The target, a bacterial DUF86 domain-containing protein: MNPFASLDTDKLRNLIGHVTECILELKDIVNTGKEAFLKDRRQYAIAEHYFRRALEGILSAGTHIISRFPVKTKDYQEIIVTLGKLKIIPEDFAQRNKALASYRNRLVHVYWDVPAEELFDTISCHISDLEKFCEYFTKAAKGSFNHKTTAQRSIKK

The starting design, a 70-residue minibinder: NPEIEMLKSIIQGLYIMIGNLVKMKRKVKQEPDDSPEKQMTIKLLNMAIDFLEDIADEVIDELEEVEAQQ

The two are predicted to dock like this:
């Protein structure tokens, strides 16, 4: 069996677009400021919704990519680390962000609401990381799993 | 940095456009007849997706270069 059986790049493209839409909503929330966020319970609901959907989109994209390789991962917590081991994302980036899978699990638990200030700070801290996941996954959609195959650059014009 | 934010905005617009083109392609593929018009539409959508991805790849490279200068 070929472990690089064709990647469904259209599925990956759809997931990247979806995560990007979530990122734009989260940027709007962060740009209003922490004080405004803490005063408006509707902002909490919107932020929780889009942050959870962004994390789910990243994990779904990661699962799809990983399924093309002869590796076994049954656990969302392992998806980000495995993406690093496969060099889809840099390993130091994977290590810094491996807790995002656990954070998604916190967001779905009805018993353990994330405090509003913590949610805002976590979103603010991680927006650039979400953007980087989209960039790395875009390279994967082009079939550039190996950094060596993407190292060829034409002169910029 | 306004240059970084501009490049990010361009990339994100490209991602959304690509996703929308993929959705359009999926709808066209669901048509039951494999007419020449259907096949031409899919070919044109694939060409548009490839073109936008080439641009996105170039803009991502530029963003990485600008970020490295900070």
């Amino acid at each position: 069996m070929n472990p690089f059986a064709s990647l469904d790049t259209d599925k990956l493209r759809n997931l990247i677009g979806h995560v990007t839409e979530c990122i734009l909503e989260l940027k709007d929330i962060v740009n209003t400021g922490k004080e405004a966020f803490l005063k408006d319970r509707r902002q909490y609901a919107i932020a929780e919704h889009y942050f959870r959907r962004a994390l789910e989109g990243i994990l779904s994209a990661g699962t799809h990519i990983i399924s093309r390789f002869p590796v076994k991962t049954k656990d969302y917590q392992e998806i980000i680390v495995t993406l690093g081991k496969l060099k889809i994302i840099p390993e130091d980036f994977a290590q810094r962000n491996k807790a995002l899978a656990s954070y998604r699990n916190r967001l779905v638990h009805v018993y353990w609401d994330v405090p509003a200030e913590e949610l805002f700070d976590t979103i603010s801290c991680h927006i650039s990381d979400l953007e980087k996941f989209c960039e790395y996954f875009t390279k994967a959609a082009k079939g550039s799993f190996n950094h060596k195959t993407t190292a060829q650059r034409s002169i910029k014009k | 940095n306004p240059e970084i934010e501009m490049l990010k905005s361009i990339i994100q617009g490209l991602y959304i456009m690509i996703g929308n083109l993929v959705k359009m392609k999926r709808k066209v593929k669901q048509e039951p007849d494999d007419s020449p018009e259907k096949q031409m539409t899919i070919k044109l959508l694939n060409m548009a997706i490839d073109f936008l991805e080439d641009i996105a790849d170039e803009v991502i490279d530029e963003l990485e270069e600008v970020e490295a200068q900070q």

The site lay on helices from two stretches of the target. Asp10 to Lys27 included the charged Arg13 and Glu21 and the uncharged Ile16 and Thr20, while Ser128 to Lys142 placed Cys134 and Thr138 among glutamates and lysines. The binder faced it with two helices, the first mostly toward the earlier stretch and the second mostly toward the later one.

All structures and outcomes here were computed rather than measured, with each effect resting on a prediction model's score for the interface. Each round tested one change against the reference, the best design up to that point.

## Round 1: position 23

Tyrosine was put in place of binder Lys23, a first-helix residue that only grazed target Asn14. Predicted affinity fell sharply, and the model could no longer place the binder with confidence. So slight a contact does not explain the loss, though a rigid aromatic ring may not fit where a flexible, positive chain did.

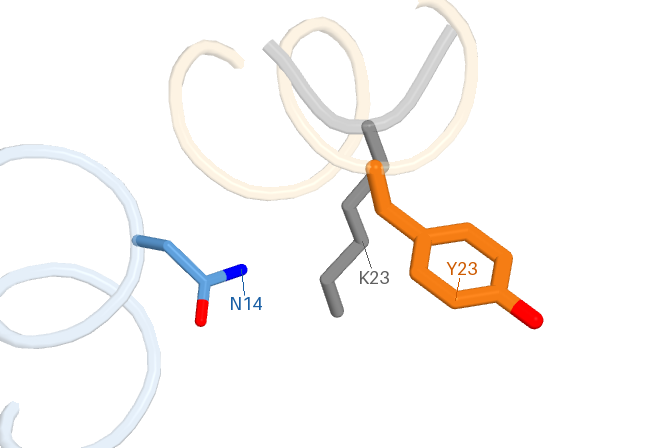
Tyrosine in place of binder Lys23 near target Asn14, with the old side chain gray, the new one orange and target residues blue. The close-ups each come from a single predicted structure, whose polar contacts are dashed; the text counts only contacts that most of the models share.

## Round 2: position 16

Glutamate went in place of binder Ile16, which rested against target Thr20 and Glu21 from the first helix. The variant was a far poorer predicted binder, with no reliable pose. Bringing a carboxylate up to the target's Glu21 probably added both repulsion and the cost of stripping water from a charge.

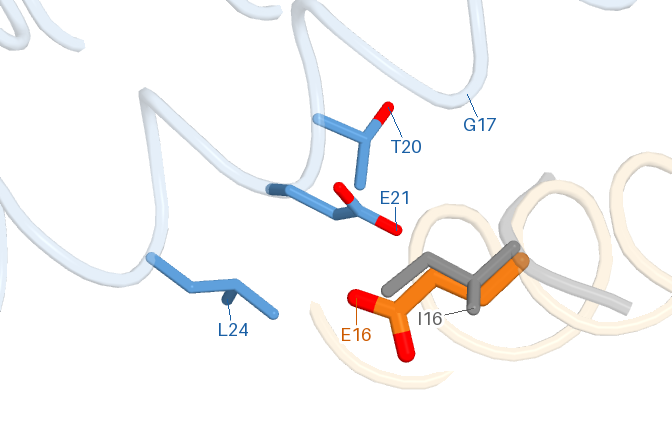
Glutamate in place of binder Ile16, overlaid on the earlier pose, with target Gly17, Thr20, Glu21 and Leu24.

## Round 3: position 41

This round tried isoleucine in place of binder Thr41, a second-helix residue without lasting contact with the target. The score was about level, and the starting design remained the reference. Isoleucine found no partner either, presumably being too far away. Binder Tyr15 lost a hydrogen bond to the backbone of target Glu135 at no evident cost.

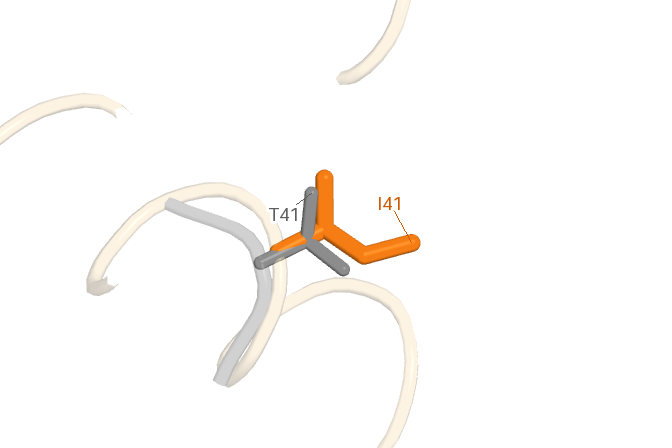
Isoleucine in place of binder Thr41, with no target residue near enough to draw.

## Round 4: position 64

Tryptophan was put in place of binder Glu64, whose negative charge sat near that of target Glu135, late in the second helix. The design was predicted to bind more tightly and became the reference.

The tryptophan lay against target Glu135, Tyr136 and Lys139 and hydrogen-bonded to Glu135, while binder Asp57 gained a backbone hydrogen bond with target Lys139. An indole offers a broad nonpolar face and an NH donor, so the gain plausibly combined new packing with relief from repulsion.

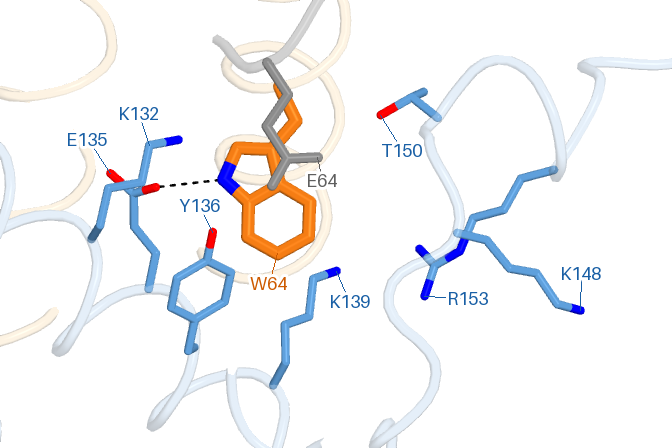
Tryptophan in place of binder Glu64, with target residues including Glu135, Tyr136 and Lys139.

## Round 5: position 18

Aspartate went in place of binder Ile18, which leaned on target Arg13 from the first helix. Predicted affinity hardly moved, and the change was not kept. Aspartate still touched Arg13 and added a salt bridge to it, perhaps only repaying the cost of losing its own water. Elsewhere, binder Lys25 no longer sat near Arg13, and binder Asp61 lost a bridge that it made to target Arg153 in the reference.

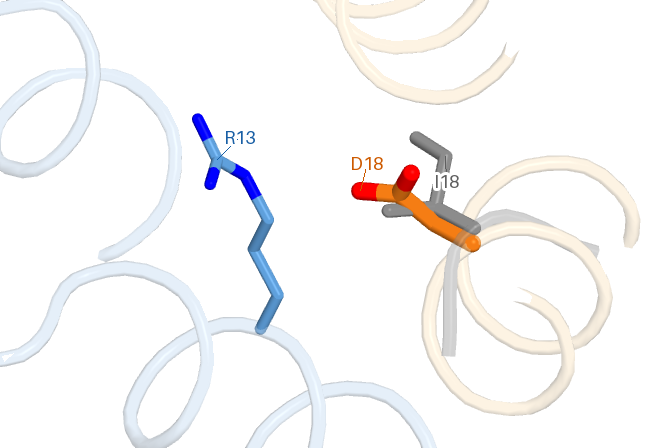
Aspartate in place of binder Ile18, beside target Arg13.

## Round 6: position 62

Leucine was tried in place of binder Glu62, which had no consistent target partner on the second helix. The calculation had no real preference, so the reference stood. Leucine also stayed clear of the target, and a nonpolar group with nothing to cover would be expected to add little. The bridge from binder Asp61 to target Arg153 again disappeared.

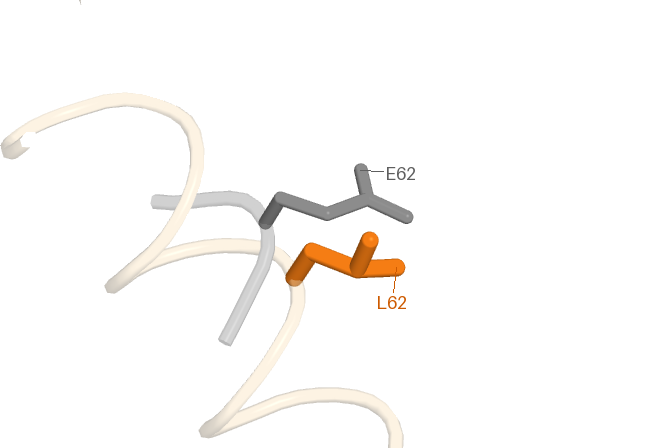
Leucine in place of binder Glu62, with no target residue within drawing distance.

## Round 7: position 53

Proline was put in place of binder Glu53, which touched target Arg13 and Lys142 and formed a salt bridge with Arg13. The calculation strongly disfavored the variant and gave no trustworthy complex. Proline lacks the backbone NH that a helix needs, so it probably distorted the middle of the second helix. It also removed the charge, and this round could not separate the two effects.

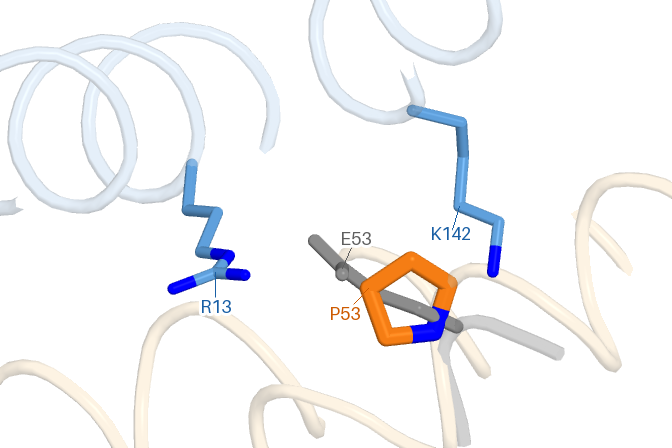
Proline in place of binder Glu53, overlaid on the earlier pose, with target Arg13 and Lys142.

## Round 8: position 67

Isoleucine went in place of binder Glu67, near the end of the second helix, where it paired with target Lys132 and lay close to the like charge of target Glu135. The design was predicted to bind much more weakly, and its placement became uncertain. The salt bridge may have secured this end of the helix, and a branched hydrocarbon probably suited the charged surroundings poorly.

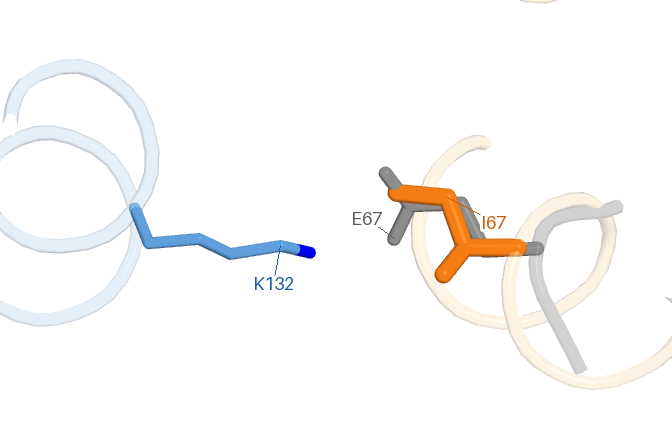
Isoleucine in place of binder Glu67, overlaid on the earlier pose, with target Lys132.

## Round 9: position 54

This round put asparagine in place of binder Asp54, the second-helix salt-bridge partner of target Lys142. The two designs were comparable by the score, and aspartate stayed. The amide hydrogen-bonded to the same lysine, suggesting that a neutral polar group was enough here. Binder Asp61 once more lost its link to target Arg153.

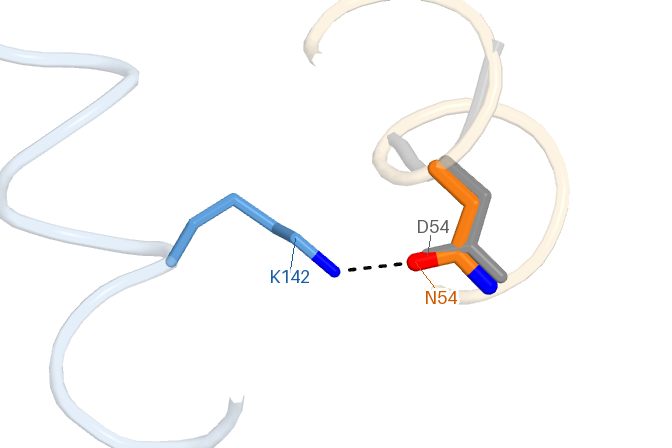
Asparagine in place of binder Asp54, beside target Lys142.

## Round 10: position 64

Arginine was tried in place of binder Trp64, which covered target Glu135, Tyr136 and Lys139 and hydrogen-bonded to Glu135. The variant was inferior by the score, so tryptophan was retained.

Arginine formed a salt bridge with Glu135 but did not reproduce the ring's packing. Binder Asp57 also lost its packing, salt bridge and backbone hydrogen bond with target Lys139. Covering this patch therefore seemed to be worth more than matching one of its charges.

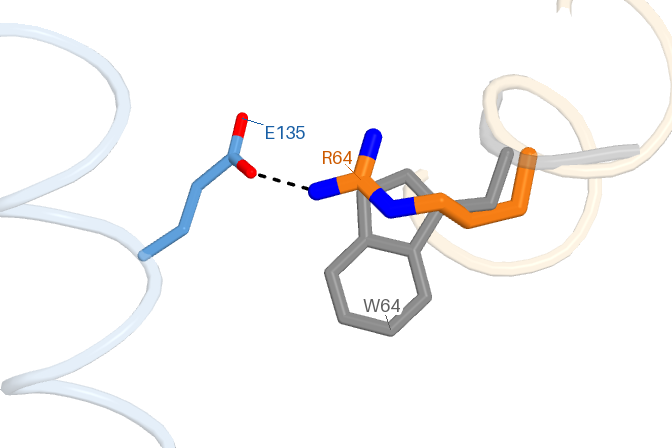
Arginine in place of binder Trp64 beside target Glu135, with the old binder overlaid on the new pose.

## Round 11: position 60

Alanine went in place of binder Ile60, which nestled among target Glu135, Thr138 and Lys139 from the second helix. Predicted affinity fell steeply.

Alanine made no stable contact with the target. Binder Tyr15 lost its hydrogen bond to target Thr138, and binder Asp57 its packing and backbone hydrogen bond with target Lys139. Even charged residues have nonpolar stems, and isoleucine probably filled the space between them, steadying the neighboring contacts as well.

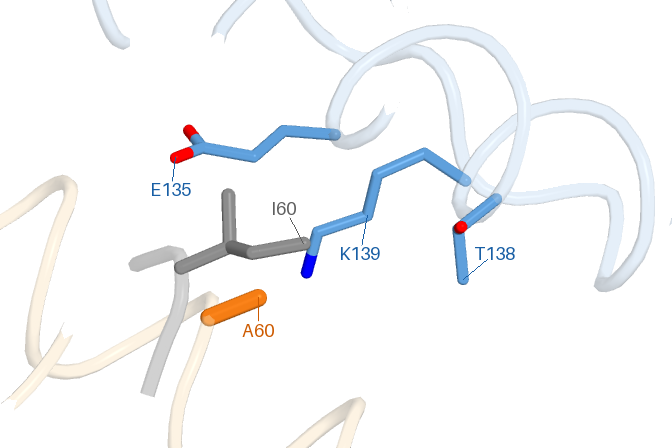
Alanine in place of binder Ile60, with target Glu135, Thr138 and Lys139.

## Round 12: position 15

Lysine was put in place of binder Tyr15. From the first helix, the tyrosine reached both stretches of the target, touching Ile16, Thr20, Cys134 and Thr138 and hydrogen-bonding to Thr138 and the Cys134 backbone. The variant was heavily disfavored by the calculation, which settled on no dependable arrangement. This uncharged patch likely offered too little compensation for burying an ammonium group.

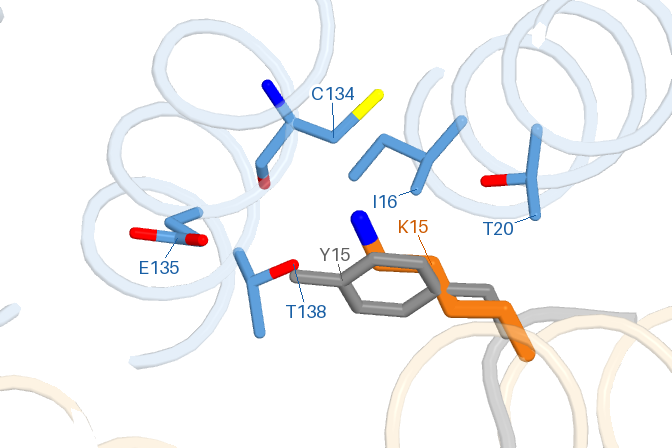
Lysine in place of binder Tyr15, overlaid on the earlier pose, with target Ile16, Thr20, Cys134, Glu135 and Thr138.

## Round 13: position 18

Valine was tried in place of binder Ile18, the neighbor of target Arg13. It was an equally good predicted binder, or nearly so, and was not adopted. Valine kept the Arg13 contact, although the bridge from binder Asp61 to target Arg153 lapsed. With isoleucine, aspartate and valine scoring alike, this position appeared undemanding.

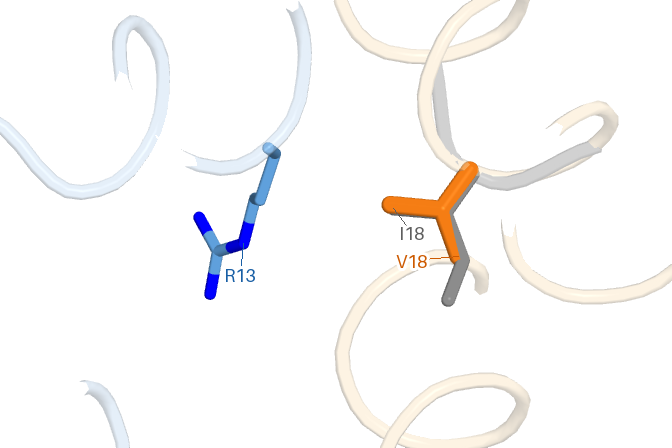
Valine in place of binder Ile18, beside target Arg13.

## Round 14: position 15

Leucine went in place of binder Tyr15, which sat against target Ile16, Thr20, Cys134 and Thr138 and hydrogen-bonded to the latter two. Predicted affinity rose, and this design, which also carried Trp64, became the reference.

Leucine kept the packing on target Ile16, Thr20 and Thr138 but gave up Cys134 and both hydrogen bonds; binder Asp61 also lost target Arg153. The lost contacts do not explain a gain. Read alongside the lysine result, it suggested that the patch mainly rewarded nonpolar packing, which leucine may supply with a snugger fit and no hydroxyl to bury.

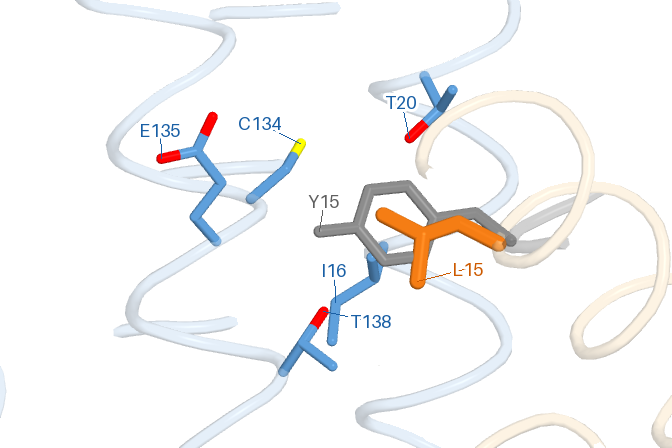
Leucine in place of binder Tyr15, with target Ile16, Thr20, Cys134, Glu135 and Thr138.

## Round 15: position 16

Threonine was put in place of binder Ile16, which in this reference touched target Thr20, Glu21 and Leu24. Predicted affinity was essentially unchanged, and isoleucine stayed. Threonine retained only the Glu21 contact. The full packing thus seemed dispensable, which pointed to charge or length as glutamate's problem in round 2.

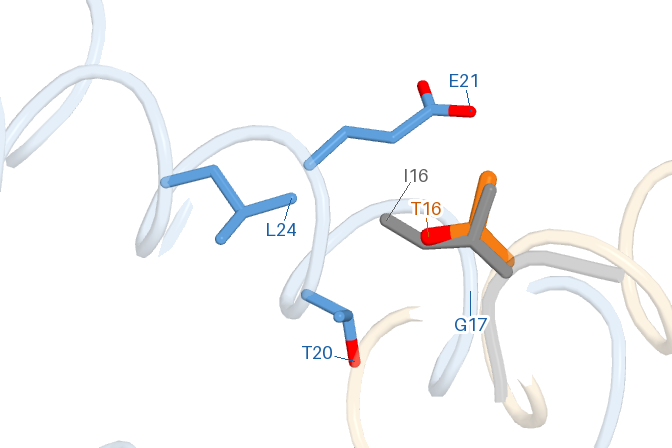
Threonine in place of binder Ile16, with target Gly17, Thr20, Glu21 and Leu24.

## Round 16: position 16

This round tried valine in place of binder Ile16, again at its contact with target Thr20, Glu21 and Leu24. The score barely distinguished the two, so the reference held. Valine reached Thr20 and Glu21 but not Leu24. Like threonine, it is compact, uncharged and branched near the backbone, which was apparently sufficient.

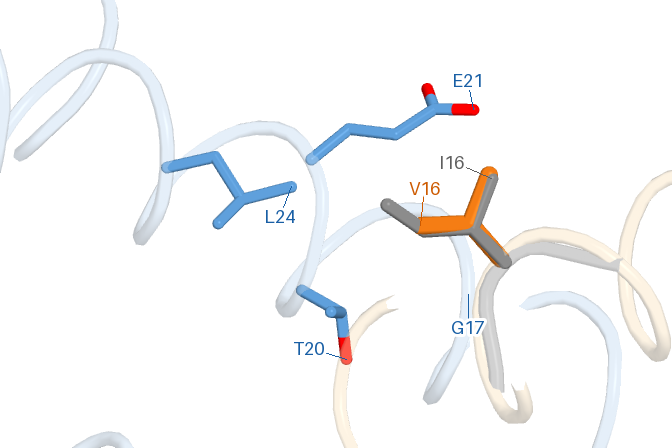
Valine in place of binder Ile16, with target Gly17, Thr20, Glu21 and Leu24.

## Round 17: position 61

Serine went in place of binder Asp61, which formed a salt bridge from the second helix to target Lys139. The variant was predicted to bind about as tightly and was not carried forward. Serine hydrogen-bonded to that lysine instead. Binder Asp57 also paired with Lys139 in the reference, so a second negative charge may have been redundant.

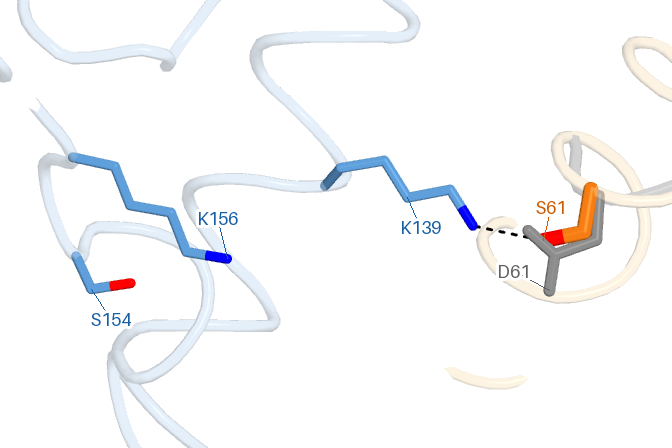
Serine in place of binder Asp61, with target Lys139, Ser154 and Lys156.

## Round 18: position 23

Arginine was tried in place of binder Lys23, which lightly brushed target Asn14 and Glu21. The calculation rated them much the same, and lysine stayed. Arginine added a hydrogen bond to Asn14 and a salt bridge to Glu21, but such bonds may gain little when they compete with water. Unlike tyrosine, it preserved lysine's charge and flexibility, a possible reason it was tolerated.

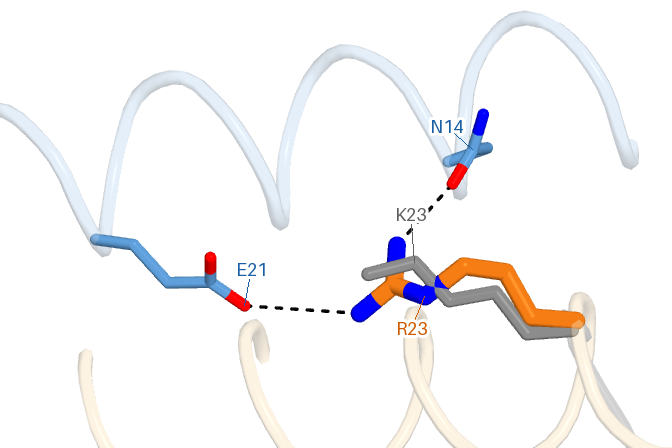
Arginine in place of binder Lys23, with target Asn14 and Glu21.

## The resulting design

The best design overall came from round 14: NPEIEMLKSIIQGLLIMIGNLVKMKRKVKQEPDDSPEKQMTIKLLNMAIDFLEDIADEVIDELWEVEAQQ

It carried tryptophan in place of Glu64 and leucine in place of Tyr15. It was a far better predicted binder than the start, with a confidently modelled interface.

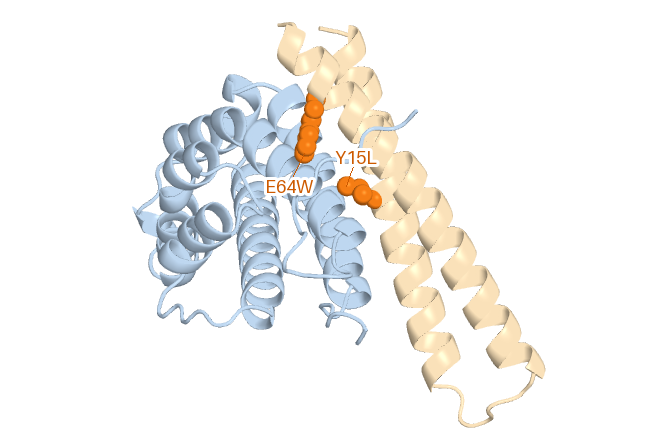
The whole final complex, with the target pale blue, the binder pale orange and the side chains that differ from the start as orange spheres.

## What this target wants

The predictions favored nonpolar packing at three binder positions: leucine at 15 against target Ile16, Thr20 and Thr138; isoleucine at 60 among target Glu135, Thr138 and Lys139; and tryptophan at 64 over target Glu135, Tyr136 and Lys139. They also favored keeping binder Glu67 opposite target Lys132, and Glu53 in an unbroken helix opposite target Arg13.

Other binder positions allowed some choice: a compact, uncharged residue at 16, lysine or arginine at 23, and either an acid or a neutral hydrogen-bonding group at 54 or 61. Extra salt bridges at 18 and 23 brought no predicted gain, nor did nonpolar residues at the distant 41 and 62. The final model also linked binder Lys8 and Gln12 to target Glu131, Lys25 to target Asp10, Asp50 to target Arg13 and Asp57 to target Lys139, though these were never varied.

In the binder, the predictions argued against lysine at 15, glutamate at 16, tyrosine at 23, proline at 53, shrinking 60 to alanine, trading the ring at 64 for a charge, and isoleucine at 67.